# Reviewing a minibinder against a Paenibacillus DUF4363 protein

The target is a DUF4363 family protein from Paenibacillus, possibly a single domain of it.

Target sequence: MKRILLSLYIIALITACSSNSSKQQALSIIDRNLDAIISNGKIQASSNPADYINANLEGYSEILNTGNEGLDYLMNELKESPDNGLREWIIAKACEDMLKDQAPDAPWASGKEWLRVYGESREINQQRGDL

Starting minibinder, 82 residues: MKVEAKFFNYLGDYWYHIYEVDGKLVAFSADSEGKVTYEDDEEPIKKIIEKGIINDDINFNKKLPEHIAKVAKEKYGIDLLQ

This is the structural model for those sequences.
């Protein structure tokens, strides 16, 4: 009986750690790779933000591979950020790439603008769905 | 001389910094290797403004205005940071 109770306790701990570990891995992967892309010492101050992504496609791919948990984190980071610079642009580009054909078609020049365009796209689709 | 800095995306290719210098617009951009492109012709700048999406957030790559200002002064004799 004691060994059975211990095994159930260990199984419950593993399940909880796995779920919490998956979220923490997504956040850590995103934050580390965003920092590496933005702070790439091999790039001068480029006027093209895509150059930062292109110089670290492996790190960018790791962000995209975080799936829906990463997308939720990126969306919230973009919503909560007080800034609207290079970091926010790269976040928005990642969100757009992760959404694929669900991403809005409208052009955008900043992360905050992408978030607004995305919100408008979802509002239009909801109205049509209600009809 | 009045200097204004604006950022905008020109159809996803380059972000241009547009300044007003002595009543005329000039445009700068930089590539990933730090090479600066300079434009002072009215028609190309007008096309950039018409086709671009204006991003007025001056905090976009914070080192970019400093780099452009250095090249503007050294290569073109334009003082953007008066």
């Amino acid at each position: 009986m004691k060994r059975i109770l211990l095994s159930l306790y260990i199984i419950a701990l593993i399940t909880a750690c796995s779920s919490n570990s998956s979220k923490q891995q997504a956040l850590s992967i995103i934050d580390r790779n965003l920092d590496a892309i933005i702070s790439n010492g091999k790039i001068q101050a480029s006027s093209n933000p895509a150059d930062y992504i292109n110089a670290n496609l492996e790190g960018y791919s790791e962000i995209l591979n975080t799936g829906n948990e990463g997308l939720d984190y990126l969306m919230n980071e973009l919503k909560e950020s007080p800034d609207n610079g290079l970091r926010e642009w790269i976040i928005a580009k990642a969100c757009e790439d992760m959404l694929k054909d669900q991403a809005p078609d409208a052009p955008w020049a900043s992360g905050k603008e992408w978030l607004r365009v995305y919100g408008e796209s979802r509002e239009i689709n909801q109205q049509r769905g209600d009809l | 001389m009045k200097v204004e800095a604006k950022f905008f995306n020109y159809l996803g290719d380059y972000w241009y910094h547009i300044y007003e210098v002595d009543g005329k617009l000039v445009a700068f951009s930089a590539d990933s290797e730090g090479k600066v492109t300079y434009e002072d012709d009215e028609e190309p700048i007008k096309k950039i403004i018409e086709k671009g999406i204006i991003n007025d957030d001056i905090n976009f790559n914070k080192k970019l205005p400093e780099h452009i200002a250095k090249v503007a002064k050294e290569k073109y004799g334009i003082d953007l940071l008066q």

The target's site is largely loops, spanning Q44 to Y52, N84 to W89 and P107 to A109. At the start, binder W15 and A30 hydrogen-bond through their backbones to target S47, while binder I53, F60 and L64 make nonpolar contacts.

All structures and binding effects here are a prediction model's presumably reasonable guesses, not measurements. Edits are always to the binder, and each trial starts from the working design, the best so far.

## Trial 1: I to M at position 53, I to S at position 68

In silico, these edits should lower affinity, and are dropped. Strand residue I53 rests against target P107, W108 and A109, while helical I68 grazes target S47. The variant cannot be placed reliably, so contacts cannot assign blame.

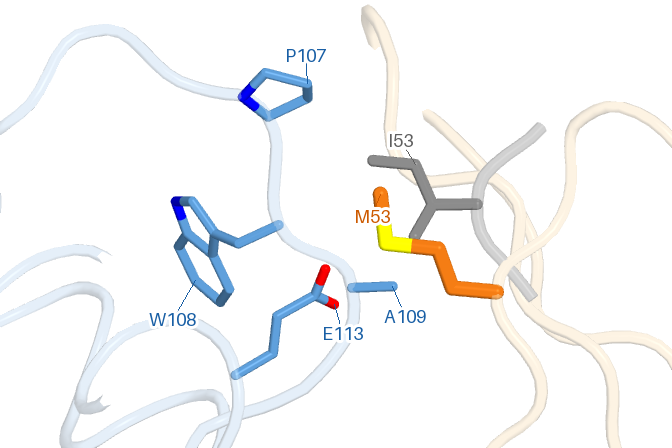
Position 53, I (old, gray) to M (new, orange), with target P107, W108, A109 and E113 (blue). Only one of the repeated predictions is pictured each time, with dashes for its possible hydrogen bonds; some don't hold up in repeat predictions, and the text doesn't count them.

## Trial 2: P to F at position 65

This variant is predicted to outperform the working design and replaces it. Neither residue holds a target contact. Proline constrains the backbone, so removing it may let the second helix settle more favorably.

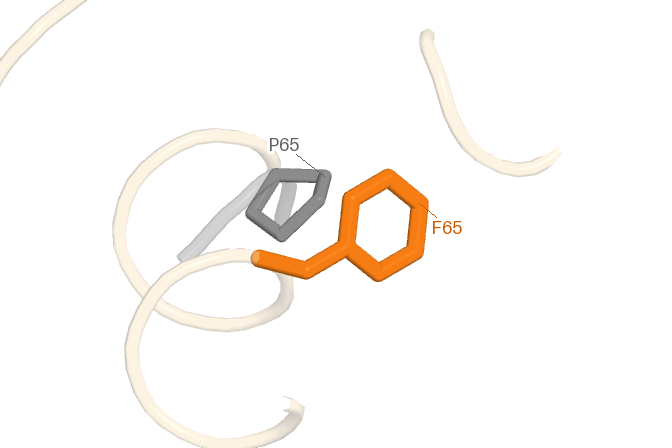
P to F at position 65, with no target residue close by.

## Trial 3: S to A at position 29

With this edit, the modelled complex seems just as tightly bound, so serine stays. Either strand residue only brushes target S47, suggesting the hydroxyl contributes little.

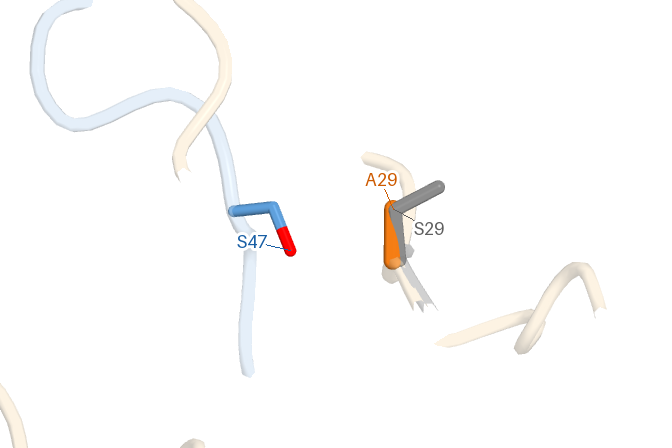
S to A at position 29, with target S47.

## Trial 4: K to R at position 63, L to I at position 64

Computed affinity falls, and neither edit is kept. In the second helix, position 63 still hydrogen-bonds to the backbone of target N40 and I43, and position 64 still meets target A45, S46 and S47.

However, binder Y14 leaves target S47, and binder F60 loses its backbone bond to target L86. Isoleucine branches near the backbone and may shift the helix, though arginine could also be responsible.

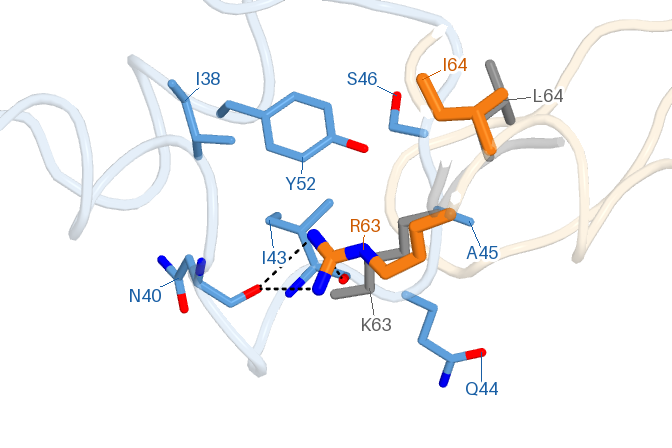
K to R at position 63 and L to I at position 64, with target N40, I43, A45 and S46.

## Trial 5: N to V at position 9, W to M at position 15

In prediction, this variant does better and becomes the working design. Position 9 has no stable contact either way. On the second strand, M15 preserves the bonds to target S47 but trades packing against target P49, L86 and W89 for A109.

Binder Y10 now reaches target P49, and binder D57 meets target N84. Flexible methionine may make room for neighbors, and valine suits strands, but their contributions cannot be separated.

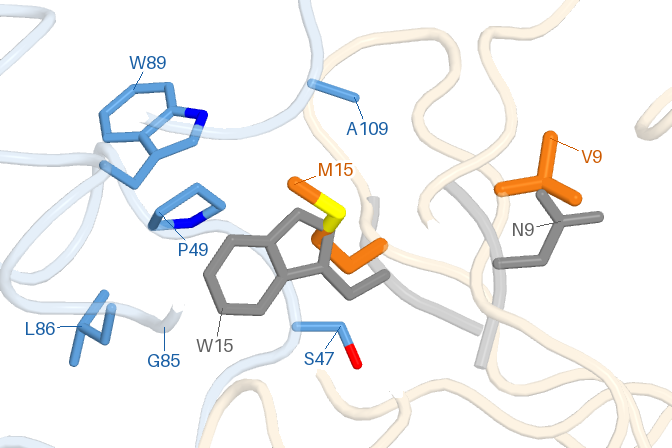
W to M at position 15 and N to V at position 9, with target S47, P49, W89 and A109.

## Trial 6: M to F at position 15, P to I at position 44

The predicted complex seems looser, so both edits are discarded. F15 adds packing against target P49 and W89, while position 44, in the first helix, stays off the interface. Like tryptophan, phenylalanine may be too bulky here, although neither comparison isolates position 15.

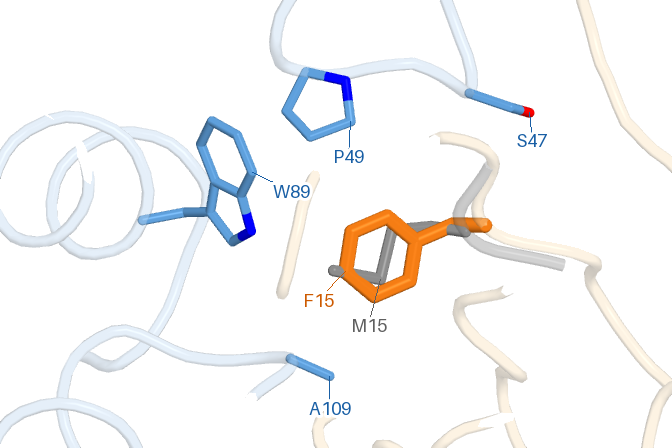
M to F at position 15, with target S47, P49, W89 and A109.

## Trial 7: I to F at position 53

In silico, this edit should lower affinity sharply, and isoleucine stays. Packing against target P107, W108 and A109 dwindles to a glancing contact with A109. The rigid ring probably cannot fit where the compact, branched chain sits.

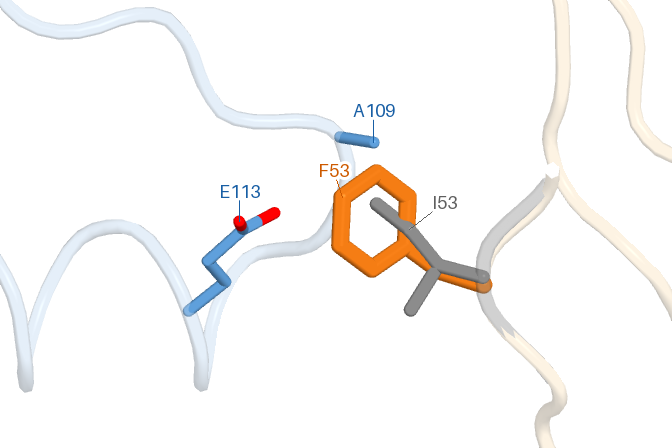
I to F at position 53, with the old binder overlaid on the new pose, beside target A109 and E113.

## Trial 8: S to F at position 29, N to L at position 61

Predicted performance is on par with the working design, which stands. Position 29 still skims target S47. Loop position 61 exchanges a hydrogen bond to target Y52 for packing against Y52 and L86, possibly an even trade.

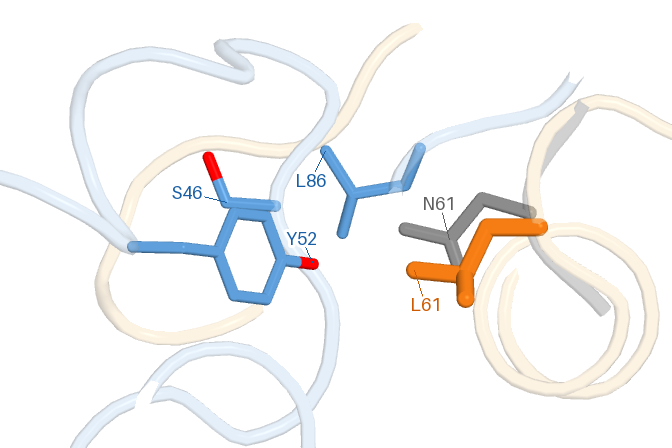
N to L at position 61, with target S46, Y52 and L86.

## Trial 9: A to V at position 30, N to I at position 55

With these strand edits, the modelled complex seems more loosely bound, and both are dropped. V30 keeps its bonds to target S47 and adds contact with S46. I55 packs against target A109 and S110 but cannot donate asparagine's hydrogen bond to the A109 backbone.

Despite gains at binder S32 and N61, binder I53 loses target P107 and W108. The added bulk may displace it.

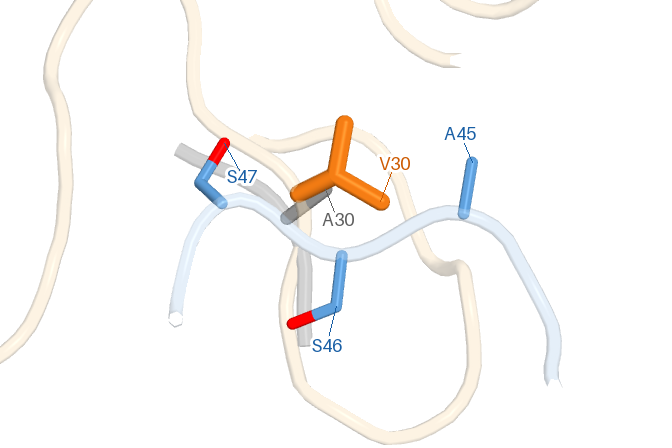
A to V at position 30, with target A45, S46 and S47.

## Trial 10: H to T at position 17, D to N at position 57

Computed affinity is about unchanged, and neither edit is adopted. Strand position 17 loses a faint contact with target S47. Loop position 57 switches from packing against target N84 to hydrogen-bonding with its backbone, without evident benefit.

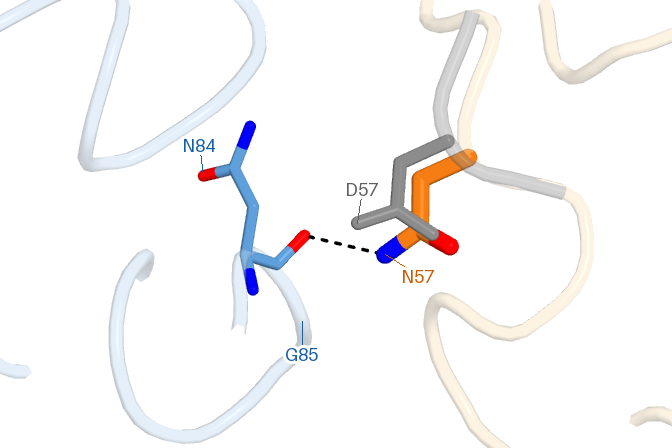
D to N at position 57, with target N84 and G85.

## Trial 11: E to D at position 33, F to L at position 60

This variant is predicted to perform far worse than the working design and is rejected. Loop position 33 still grazes target Q44. F60, also in a loop, lies against target G85, L86 and W89 and shares a backbone bond with L86, none of which leucine sustains.

Binder N55 and N61 also lose their hydrogen bonds to the target. The missing ring is the likelier cause, though it is not isolated.

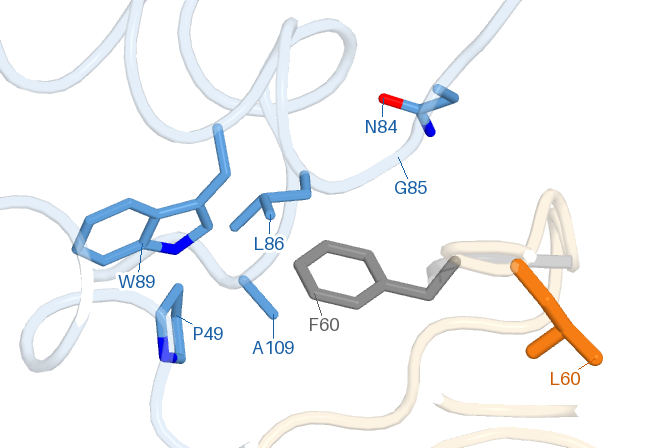
F to L at position 60, with target G85, L86 and W89.

## Trial 12: D to Q at position 31, L to I at position 64

The modelled complex seems far more loosely bound, so the working design stands. Strand residue D31 skims target A45 and S46, where binder L64 packs. The variant has no dependable placement. Isoleucine at position 64 again accompanies a loss, again alongside another edit.

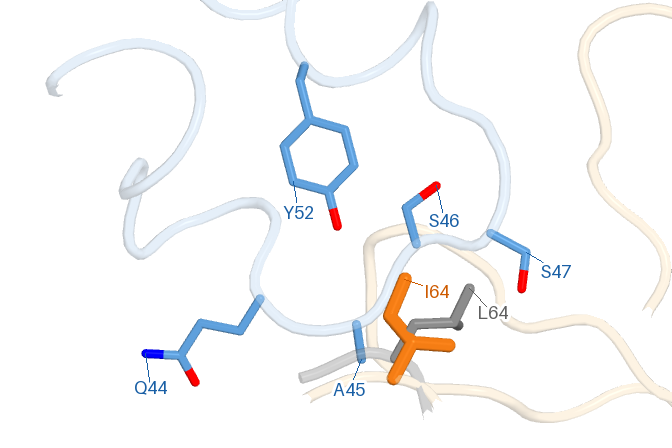
L to I at position 64, with target A45, S46 and S47.

## Trial 13: G to A at position 34, D to K at position 57

In silico, these edits should weaken binding, and are set aside. Strand position 34 still brushes target Q44 and A45, position 57 still meets target N84, and binder N61 gains target L86. These contacts do not explain the loss.

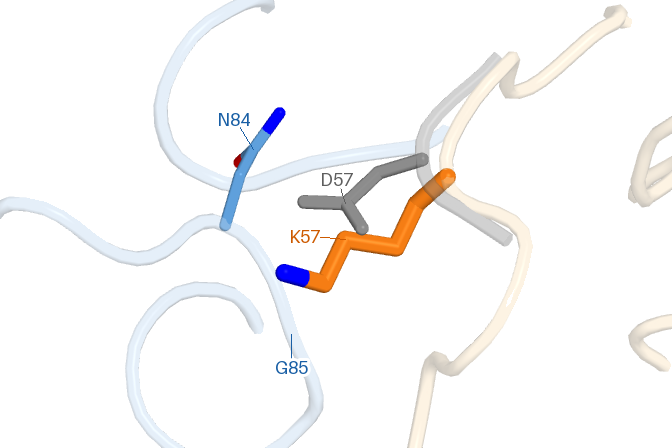
D to K at position 57, with target N84 and G85.

## Trial 14: P to V at position 44, I to L at position 58

This variant is predicted to beat the working design, and both edits carry forward. Neither helical position 44 nor loop position 58 steadily touches the target, before or after. Contacts offer no explanation, and the benefit may lie within the binder's fold.

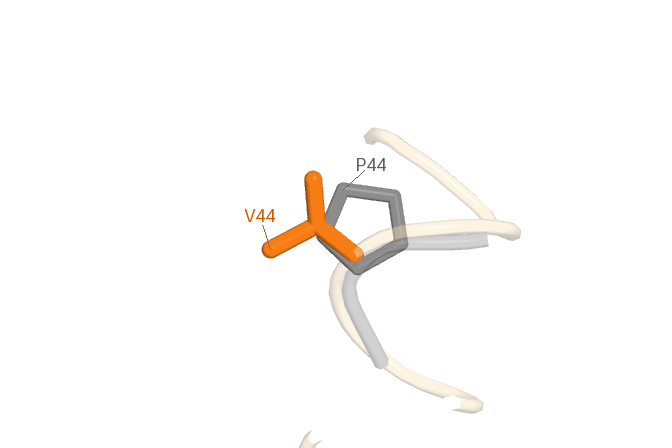
P to V at position 44, with no target residue close by.

## Trial 15: Y to F at position 14, F to G at position 60

With these edits, the predicted complex seems much looser, and neither is kept. Strand position 14 retains target S47 but loses N48. Glycine gives up packing against target P49, G85, L86 and W89, plus the L86 backbone bond, and merely grazes G85.

Binder M15 also loses a bond to target S47. New backbone bonds from binder D13 and S32 apparently cannot compensate.

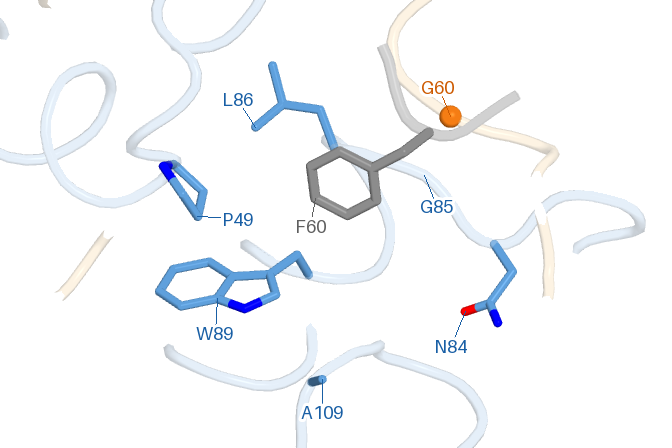
F to G at position 60, with target P49, G85, L86 and W89.

## Trial 16: F to H at position 60

Computed affinity drops steeply, so phenylalanine stays. Histidine keeps the backbone bond and packing with target L86 but loses P49, G85 and W89. Although binder N59 and N61 gain contacts, the smaller, polar ring seems poorly matched to this hydrophobic patch.

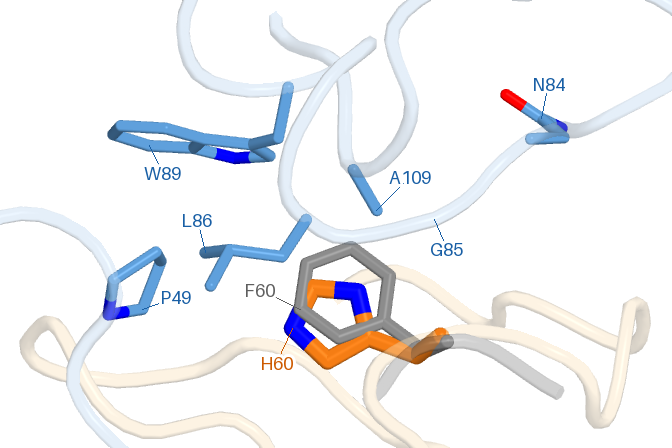
F to H at position 60, with target P49, G85, L86 and W89.

## Trial 17: D to G at position 13, D to N at position 57

Predicted performance matches the working design, which is retained. Loop position 13 remains marginal to target S47, N48 and P49. N57 adds a hydrogen bond to the backbone of target N84, perhaps offset by binder F60 losing target P49.

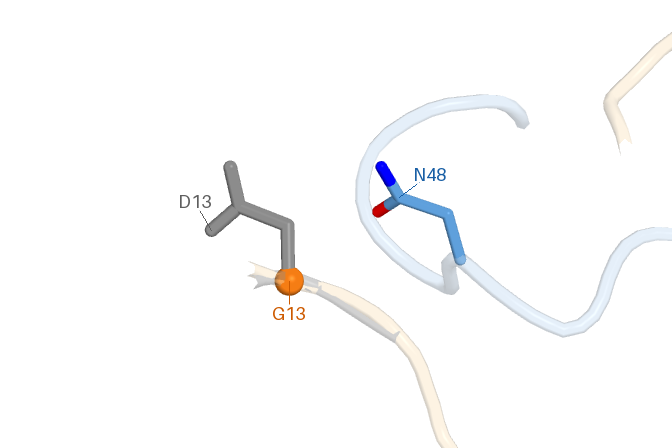
D to G at position 13, with target N48.

## Trial 18: S to N at position 32, H to W at position 67

The modelled complex seems equally tight, and neither edit is adopted. Loop position 32 keeps target D51 and gains a backbone bond to Q44, while helical position 67 largely withdraws from target A45. The effects may cancel.

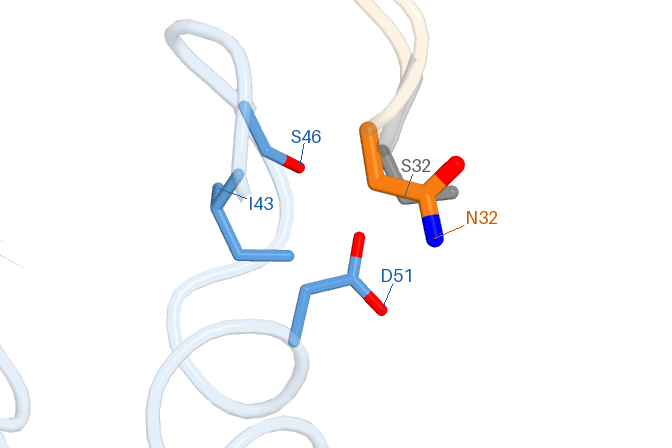
S to N at position 32, with target I43, S46 and D51.

## Trial 19: S to K at position 29

In silico, this edit should not alter affinity, and serine stays. Like alanine and phenylalanine, lysine scarcely touches target S47, suggesting a tolerant position.

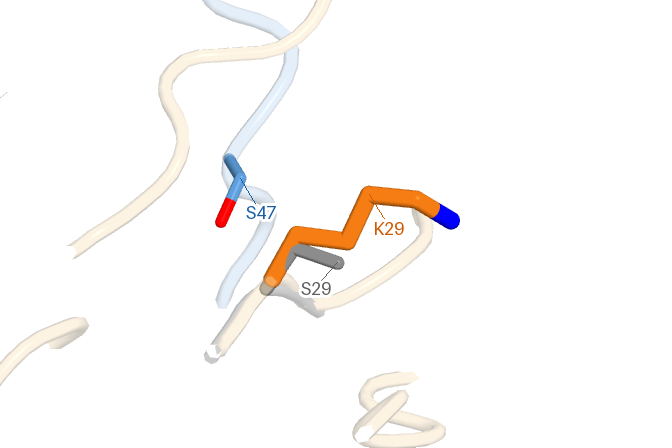
S to K at position 29, with target S47.

## The resulting design

The best design comes from trial 14 and is predicted to bind far better than the start. It carries V9, M15, V44, L58 and F65.

Final sequence: MKVEAKFFVYLGDYMYHIYEVDGKLVAFSADSEGKVTYEDDEEVIKKIIEKGIINDDLNFNKKLFEHIAKVAKEKYGIDLLQ

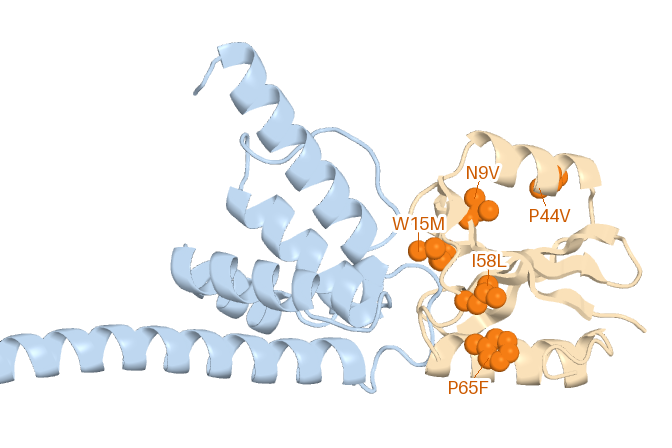
The final complex, target pale blue and binder pale orange, with side chains that differ from the start as orange spheres.

## What this target wants

The predictions favor two closely fitted hydrophobic anchors: binder F60 against target P49, G85, L86 and W89, and binder I53 against target P107, W108 and A109. The backbones of binder positions 15 and 30 hold target S47. Paired edits more tentatively support flexible methionine at 15, small alanine at 30, hydrogen-bonding asparagine at 55 and leucine at 64.

Positions without direct contact are worth exploring, since replacing binder P65 alone improves predicted binding, whereas extra contacts do not reliably help. The predictions argue most strongly against phenylalanine at position 53 and a smaller or more polar side chain at position 60.